The target is an immunity protein from Xenorhabdus, possibly just one domain of it.

Target sequence: MSYIKKMIENESIEDTLMYLSLKKSYQTIDLLYVQYRFEAIAEGILLNTYMKLFQERKLIQNGKKVIKGPNWEEPDFIKINKYNID

Starting antibody Fv, numbered sequentially along each chain: VH: EVQLVESGGGLVQPGGSLRLSCAASGYTLSSYFIHWVRQAPGKGLEWIGGIYSGEGAIIFSPKFKGRFTISADTSKNTAYLQMNSLRAEDTAVYYCAREGKYSGLEYWGQGTLVTVSS VL: DIQMTQSPSSLSASVGDRVTITCRASSSSLEYQYHWYQQKPGKAPKLLIYSATNLQSGVPSRFSGSRSGTDFTLTISSLQPEDFATYYCQQTNVITQLSTFGQGTKVEIK

The predicted pose of the binder on its target:
């Protein structure tokens, strides 16, 4: 998916995680960050942001799935359809 | 104003069943986690489980899994605790409580007493 | 798996005293949140501190929370007559959603 590379490169880690975590495992997202934005991995920023989203109730775990938490907010890049995602 | 009101407590024999209700007002039940917490007479607080009905998430303390069931009816803005195979040690005041913005339990009901006795 | 020890179980103090209650986890993790509650006899618990350090709205500023590693502390800087109560810490795992209360600390008048 070509838009995922651009999203990881250009959007905040928080907003990217609020979108991608609903669709992909953390392991998959980690691998994508290794490939497209390695500084987020090297500095531990990706994992810390991921855990912060759970602490803030923006994401929650339901069984094997990550779902929207009570405080989840739609990222602006989705609201304006920046990447033409259906 | 957020309010939670528990009901359905009472005297029940060992082995019996009882359903507690938590009627919520001042907010939409499906928008927040709501939890059940009990307190035996003279004892501390004990977490039972919680439900986030907007996304269908239900979590139990391992101690109560299998005997207790948590559910919600969004049309009545009410959460439920179904308790089966009750024992004397289940005698307690049962509270429902709603999370605030984070996982802290900001709003509490008054509690409802369940007594399990022959 | 995670054990949490609240101490002391009880304490006696005078009005004006500084009171400290500690909740210690057996390990630390980013997945845990910690909260403090006050409970008076015959009443539901009341949230005082959420996420270890944040004062809940409407709670007097003499209450504060702090964290050092696995040690979570509730402090009452100058005890007031209305502060004689039982205090509980709570640990919540925000990933598994599992939660545990400490056994409580009864603060009594000396």
């Amino acid at each position: 998916m070509s838009y995922i590379k651009k999203m990881i490169e250009n959007e905040s880690i928080e907003d990217t995680l609020m979108y991608l975590s609903l669709k992909k495992s953390y392991q998959t997202i980690d691998l994508l960050y290794v490939q497209y934005r390695f500084e987020a991995i090297a500095e531990g920023i990706l994992l810390n942001t991921y855990m912060k989203l759970f602490q803030e109730r923006k994401l929650i775990q339901n069984g094997k799935k990550v779902i929207k938490g009570p405080n989840w907010e739609e990222p602006d890049f989705i609201k304006i359809n920046k990447y033409n995602i259906d | 104003e957020v309010q939670l009101v528990e009901s359905g407590g009472g005297l029940v024999q060992p082995g019996g069943s009882l359903r507690l209700s938590c009627a919520a007002s001042g907010y939409t039940l499906s928008s927040y986690f709501i939890h059940w917490v009990r307190q035996a007479p003279g004892k501390g607080l004990e977490w039972i489980g919680g439900i986030y009905s907007g996304e269908g998430a239900i979590i139990f303390s391992p101690k109560f899994k299998g005997r207790f069931t948590i559910s919600a009816d969004t049309s009545k803005n009410t959460a439920y605790l179904q308790m089966n195979s009750l024992r004397a040690e289940d005698t307690a005041v049962y509270y429902c409580a709603r999370e605030g913005k984070y996982s802290g339990l900001e709003y509490w009901g008054q509690g409802t007493l369940v007594t399990v006795s022959s | 798996d995670i054990q949490m020890t609240q101490s002391p179980s009880s304490l006696s103090a005078s009005v004006g005293d500084r009171v400290t209650i500690t909740c210690r986890a057996s390990s630390s993790s980013l997945e845990y949140q910690y909260h403090w509650y006050q409970q008076k006899p015959g009443k539901a618990p009341k949230l005082l501190i959420y996420s270890a350090t944040n004062l809940q709205s409407g709670v007097p500023s003499r209450f504060s929370g702090s964290r050092s590693g696995t040690d979570f502390t509730l402090t009452i800087s100058s005890l007031q007559p209305e502060d004689f109560a039982t205090y509980y810490c709570q640990q919540t795992n925000v990933i598994t959603q599992l939660s545990t209360f400490g056994q409580g600390t009864k603060v009594e008048i000396k």

All structures and effects on binding described here are computed predictions, not measurements.

## Variant 1: light 30 and 31

Light L30->Q + light E31->I left predicted affinity about the same. Like the leucine, glutamine rested against target M51 and hydrogen-bonded to target Q55 through its own backbone. Light 31 only grazed M51 in either form, while light I95 lost its contact with that methionine. The starting design remained the current lead.

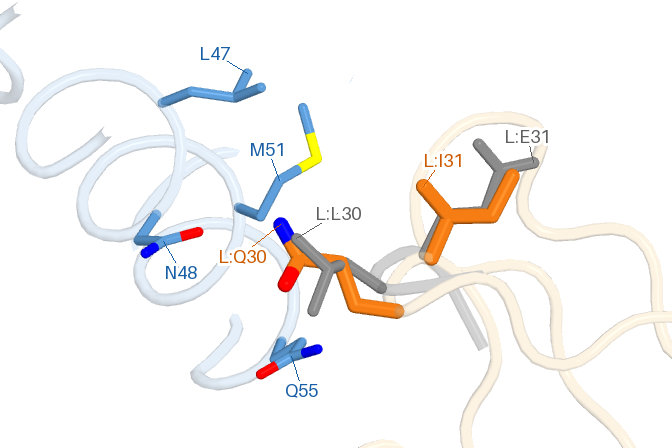
Light L30->Q + light E31->I near target M51 and Q55, with old side chains in gray, new ones in orange and target residues in blue. Only one of the repeated predictions is pictured each time, with dashes for its possible hydrogen bonds; the text goes by what most predictions agree on, which may be fewer bonds.

## Variant 2: light 31 and 92

With light E31->R + light T92->S, predicted affinity was again essentially unchanged. Light 31 still only brushed target M51, and light 92 had no lasting contact before or after. Even a charge reversal passed unnoticed, probably because it lay at the fringe of the interface.

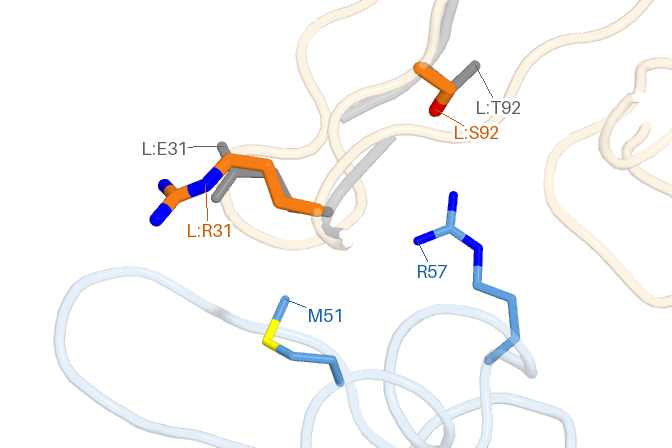
Light E31->R + light T92->S, shown with target M51 and R57.

## Variant 3: light 97

Light Q97->N was predicted to strengthen binding. The glutamine in CDR-L3 had hydrogen-bonded to target R57. Asparagine kept that bond and added one to the backbone of target Q61, while heavy Y52 picked up a contact with target I67. The shorter side chain seems to have placed its amide where it could serve both partners. This became the current lead.

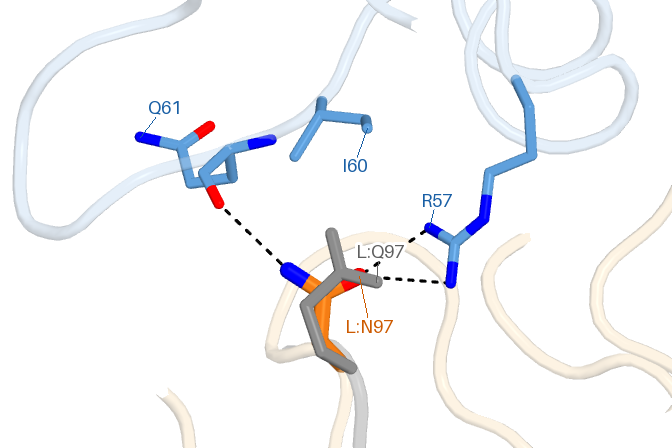
Light Q97->N beside target R57, I60 and Q61.

## Variant 4: light 30

Predicted affinity was lower with light L30->Y. The tyrosine preserved the contacts with target M51 and Q55 and also reached target L47, but heavy Y52 lost touch with target I67. A bulky ring in this part of CDR-L1 may have nudged the fit elsewhere. The mutation was dropped.

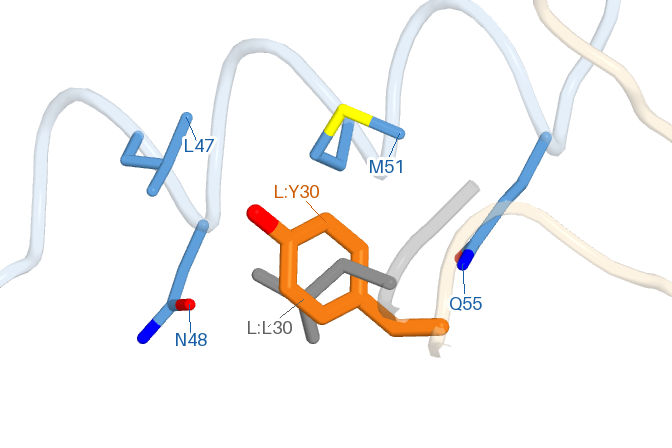
Light L30->Y with target L47, N48, M51 and Q55.

## Variant 5: heavy 52 and 55

Heavy Y52->F + heavy E55->R made little difference to predicted binding. In CDR-H2, phenylalanine covered target I60, G69 and P70 as tyrosine had, though it missed I67. Arginine retained the glutamate's contact with target I67 and extended to K68, at the price of bringing positive charges together. Gains and losses may have cancelled, and the current lead stood.

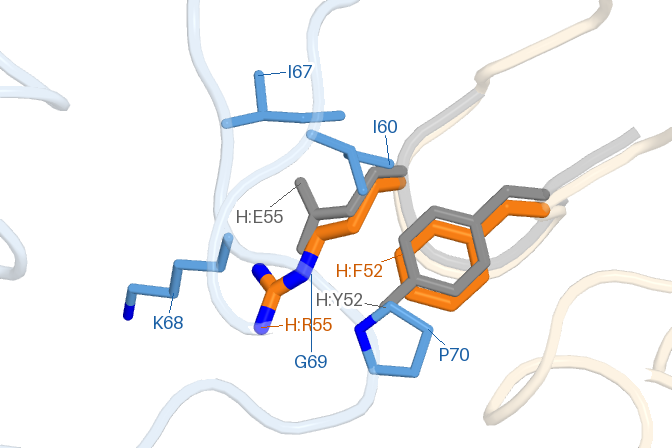
Heavy Y52->F + heavy E55->R among target I60, I67, K68, G69 and P70.

## Variant 6: heavy 55

Heavy E55->D was predicted to weaken binding. Aspartate still touched target I67, and its backbone even gained a hydrogen bond to target N62, so the contacts do not explain the decline. Since the charge was unchanged, side-chain length may matter here. Glutamate stayed.

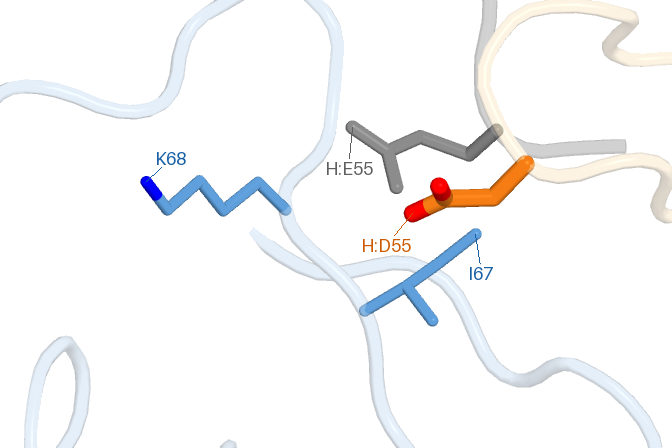
Heavy E55->D next to target I67 and K68.

## Variant 7: heavy 103 and light 96

Heavy S103->P + light T96->S gave higher predicted affinity. The serine in CDR-H3 had hardly reached target R57, whereas proline packed against it, and heavy K101 settled against target N71. Light 96 made no steady contact in either form. Proline offers a nonpolar surface and can stiffen a loop, but neither mutation was tested alone, so the gain belongs to the pair. Both entered the current lead.

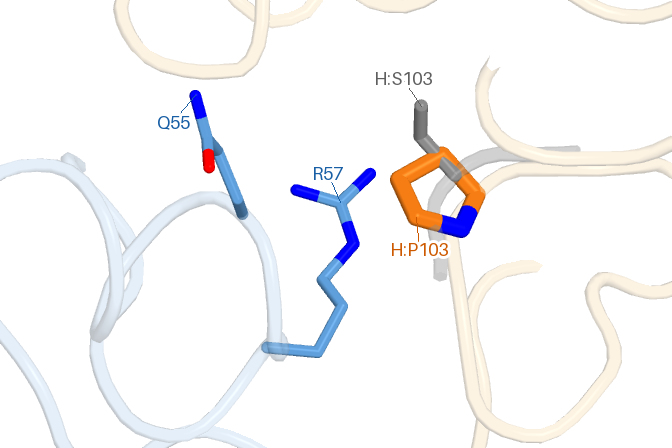
Heavy S103->P with target Q55 and R57.

## Variant 8: heavy 33 and 57

Predicted affinity rose with heavy F33->I + heavy A57->F. Isoleucine in CDR-H1 kept the old ring's contacts with target R57 and I60. In CDR-H2, the alanine had touched only target N62, while phenylalanine spread across I60, N62 and I67. Heavy E55 also reached target K68, although heavy K101 gave up its packing on target N71.

Better coverage of the hydrophobic isoleucines on the target's strands is a plausible reason, though the two mutations cannot be judged separately. Both were carried forward.

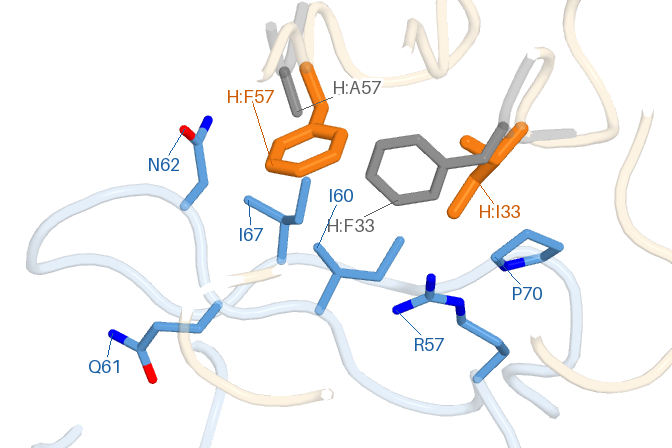
Heavy F33->I + heavy A57->F around target R57, I60, N62 and I67.

## Variant 9: heavy 31

Heavy S31->R had no appreciable effect on predicted affinity. Serine only skimmed target P70, and the much longer arginine did no more, apparently finding no partner at this edge of CDR-H1. It was not kept.

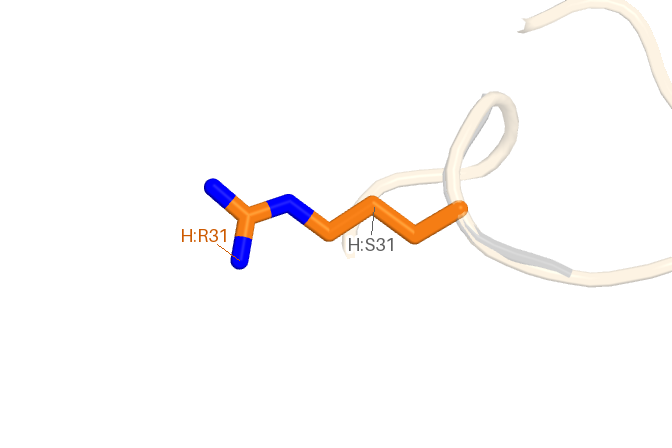
Heavy S31->R, with no target residue near enough to be drawn.

## Variant 10: heavy 99

Heavy E99->Y was predicted to weaken binding sharply. The glutamate in CDR-H3 had formed a salt bridge with target R57, and tyrosine could only lie against that arginine. The binding pose shifted, with heavy I33 losing target R57 and I60, and heavy E55 losing target K68. This suggests that the charge pair helped hold the wider interface in place. The current lead kept its glutamate.

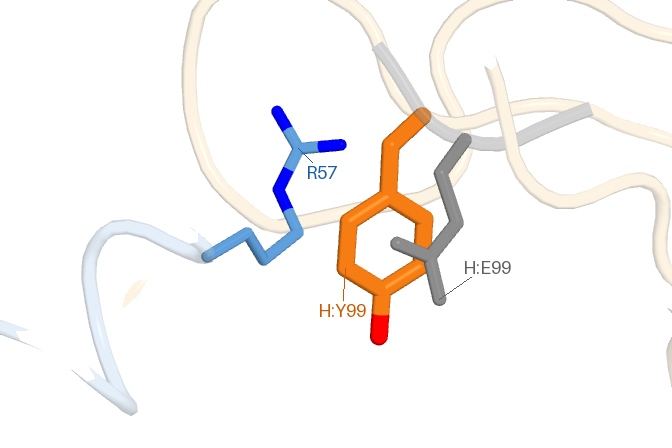
Heavy E99->Y beside target R57.

## Variant 11: heavy 52

On its own, heavy Y52->F left predicted affinity level with the current lead. Both rings lay over target I60, G69 and P70, so the hydroxyl appears dispensable on this largely nonpolar patch. With nothing gained, tyrosine stayed.

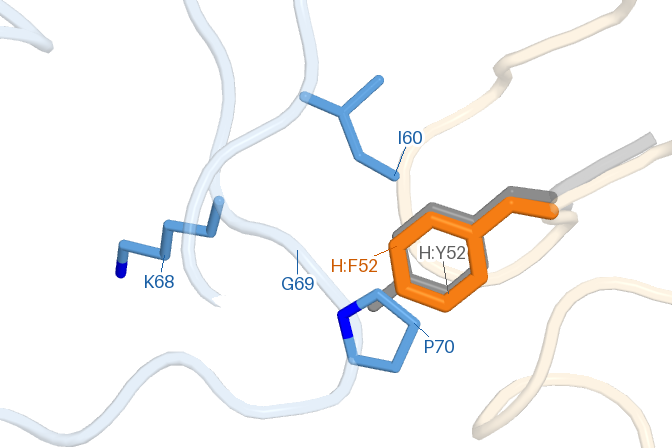
Heavy Y52->F with target I60, K68, G69 and P70.

## Variant 12: heavy 32 and 99

Predicted affinity was far lower with heavy Y32->F + heavy E99->Y. Heavy 32 remained at the margin of target P70, and the salt bridge to target R57 again gave way to simple packing. Heavy I33 traded target R57 and I60 for P70, and heavy E55 lost target K68. Heavy E99->Y alone had caused a similar fall, making it the likely cause. Neither mutation was kept.

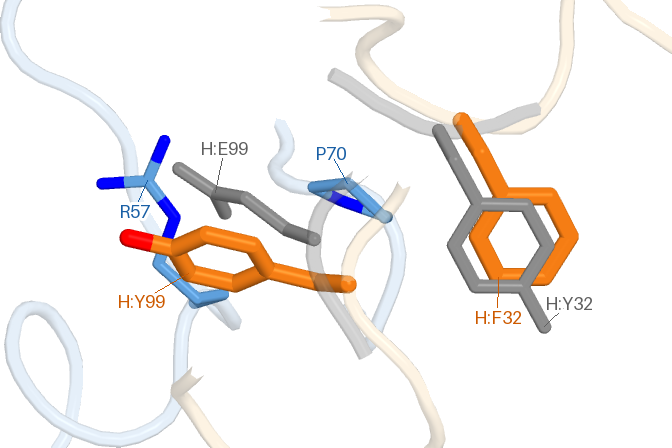
Heavy Y32->F + heavy E99->Y near target R57 and P70.

## Variant 13: heavy 102

Heavy Y102->K scarcely changed predicted binding. Tyrosine had leaned on target E56, but lysine formed no stable contact despite its complementary charge. Heavy P103 also let go of target R57, while heavy I33 gained target P70. These CDR-H3 contacts seem to have been expendable or offset, and the current lead was unchanged.

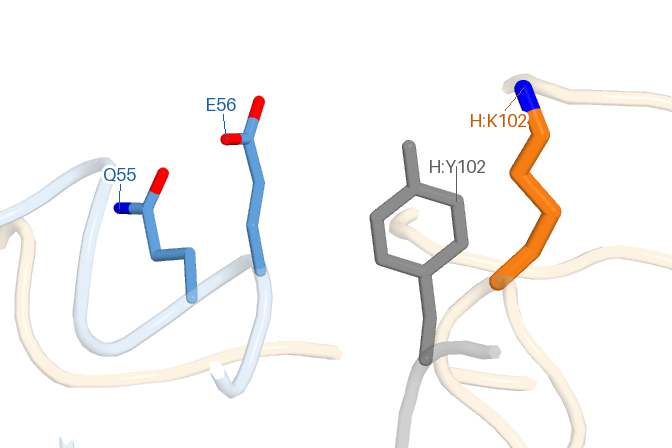
Heavy Y102->K with target Q55 and E56.

## Variant 14: heavy 52 and 55

Heavy Y52->D + heavy E55->V was predicted to weaken binding greatly. Tyrosine had covered target I60, G69 and P70, and glutamate had lain along I67 and K68. The variant could not be placed reliably on the target, so its own contacts are unknown. Putting a small acid on a nonpolar patch probably hurt, but shortening heavy 55 may have contributed too. The pair was discarded.

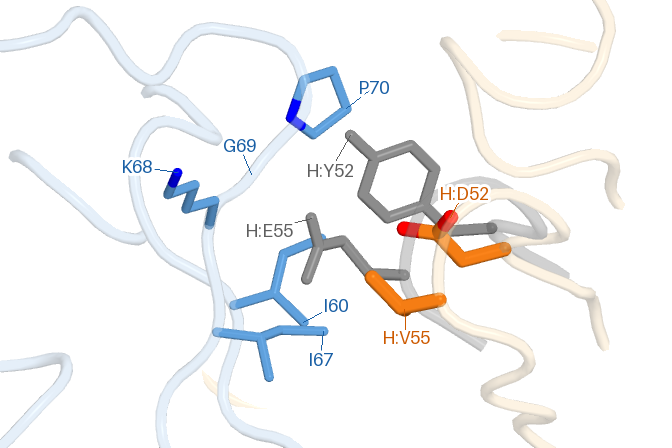
Heavy Y52->D + heavy E55->V, laid onto the earlier design's pose, with target I60, I67, K68, G69 and P70.

## Variant 15: heavy 101 and light 30

Predicted affinity held steady with heavy K101->T + light L30->N. Heavy 101 still hydrogen-bonded to target N71, and light 30 kept both its bond to target Q55 and its packing on M51. These hydrogen bonds use the antibody's backbone, which probably explains why different side chains served equally well. The current lead stood.

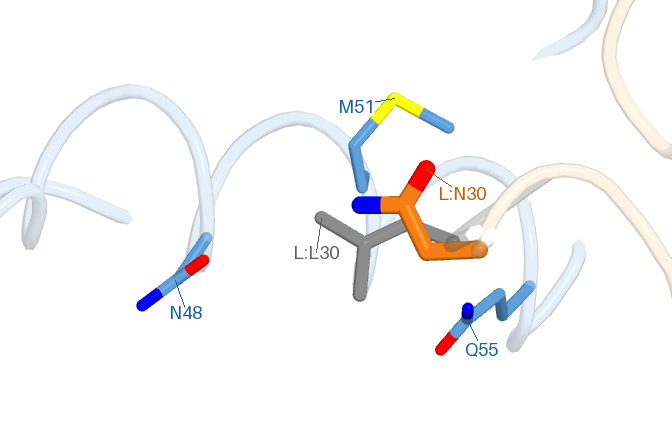
Light L30->N near target N48, M51 and Q55.

## Variant 16: light 30

Light L30->P made no clear difference to predicted affinity. Proline lost the leucine's contact with target M51 but retained the backbone hydrogen bond to target Q55, suggesting that packing from this position contributed little. Leucine was retained.

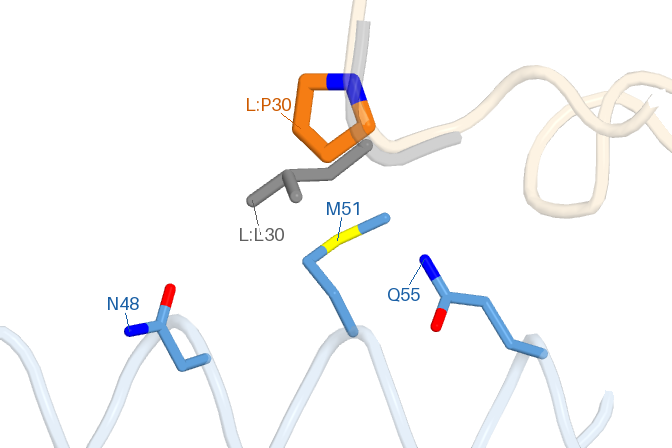
Light L30->P with target N48, M51 and Q55.

## Variant 17: heavy 55 and light 31

Heavy E55->T + light E31->F lowered predicted affinity. Threonine touched target I67 but no longer reached K68, and heavy I33 lost target I60. Phenylalanine turned a glancing contact with target M51 into proper packing. The decline fits a need for length at heavy 55, although the new light-chain ring cannot be ruled out as a cause. Neither was kept.

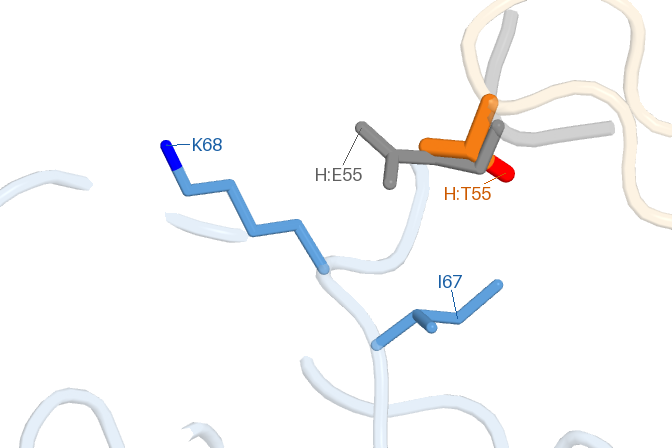
Heavy E55->T beside target I67 and K68.

## The final design

The best design was variant 8, carrying heavy F33->I + heavy A57->F + heavy S103->P + light T96->S + light Q97->N. Its predicted affinity was far higher than that of the starting design, and its interface was modelled with confidence.

Final sequence: VH: EVQLVESGGGLVQPGGSLRLSCAASGYTLSSYIIHWVRQAPGKGLEWIGGIYSGEGFIIFSPKFKGRFTISADTSKNTAYLQMNSLRAEDTAVYYCAREGKYPGLEYWGQGTLVTVSS VL: DIQMTQSPSSLSASVGDRVTITCRASSSSLEYQYHWYQQKPGKAPKLLIYSATNLQSGVPSRFSGSRSGTDFTLTISSLQPEDFATYYCQQTNVISNLSTFGQGTKVEIK

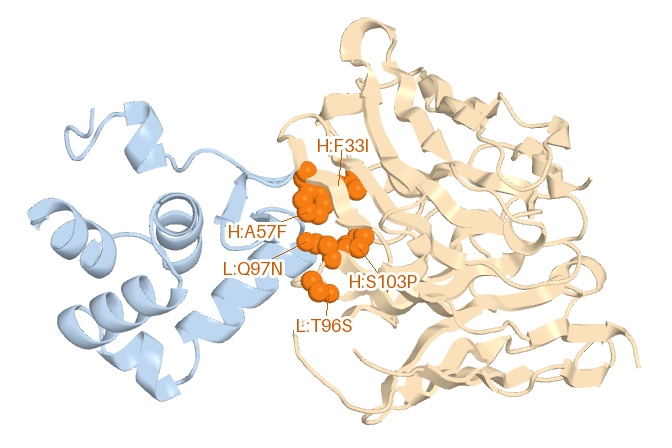
The whole final complex, with the target in pale blue, the antibody in pale orange and side chains that differ from the start as orange spheres.

## What this target wants

The predictions favor an interface built around target R57. They call for glutamate at heavy 99 to pair with its charge, and asparagine at light 97 to hydrogen-bond to both R57 and the backbone of target Q61. Heavy I33 and P103 packed against the same arginine, though each arrived with another mutation.

They also favor aromatic cover nearby: tyrosine or phenylalanine at heavy 52 over target I60, G69 and P70, and phenylalanine at heavy 57, introduced with heavy I33, over target I60, N62 and I67. Heavy 55 appears to need a long side chain alongside target I67 and K68, since glutamate and arginine were tolerated while every variant with a shorter residue fared worse.

On the target helix, light V94 and I95 provided hydrophobic packing across M51, F54 and Q55, and light Q33 hydrogen-bonded to the backbone of Q55, but none of these was varied. Light 30 and heavy 101 bonded through their backbones and accepted other side chains, and the substitutions at heavy 31 and 102 changed little.

The predictions argue against giving up the salt bridge to target R57, shortening heavy 55, especially while swapping the heavy 52 ring for an acid, and placing a bulky tyrosine at light 30.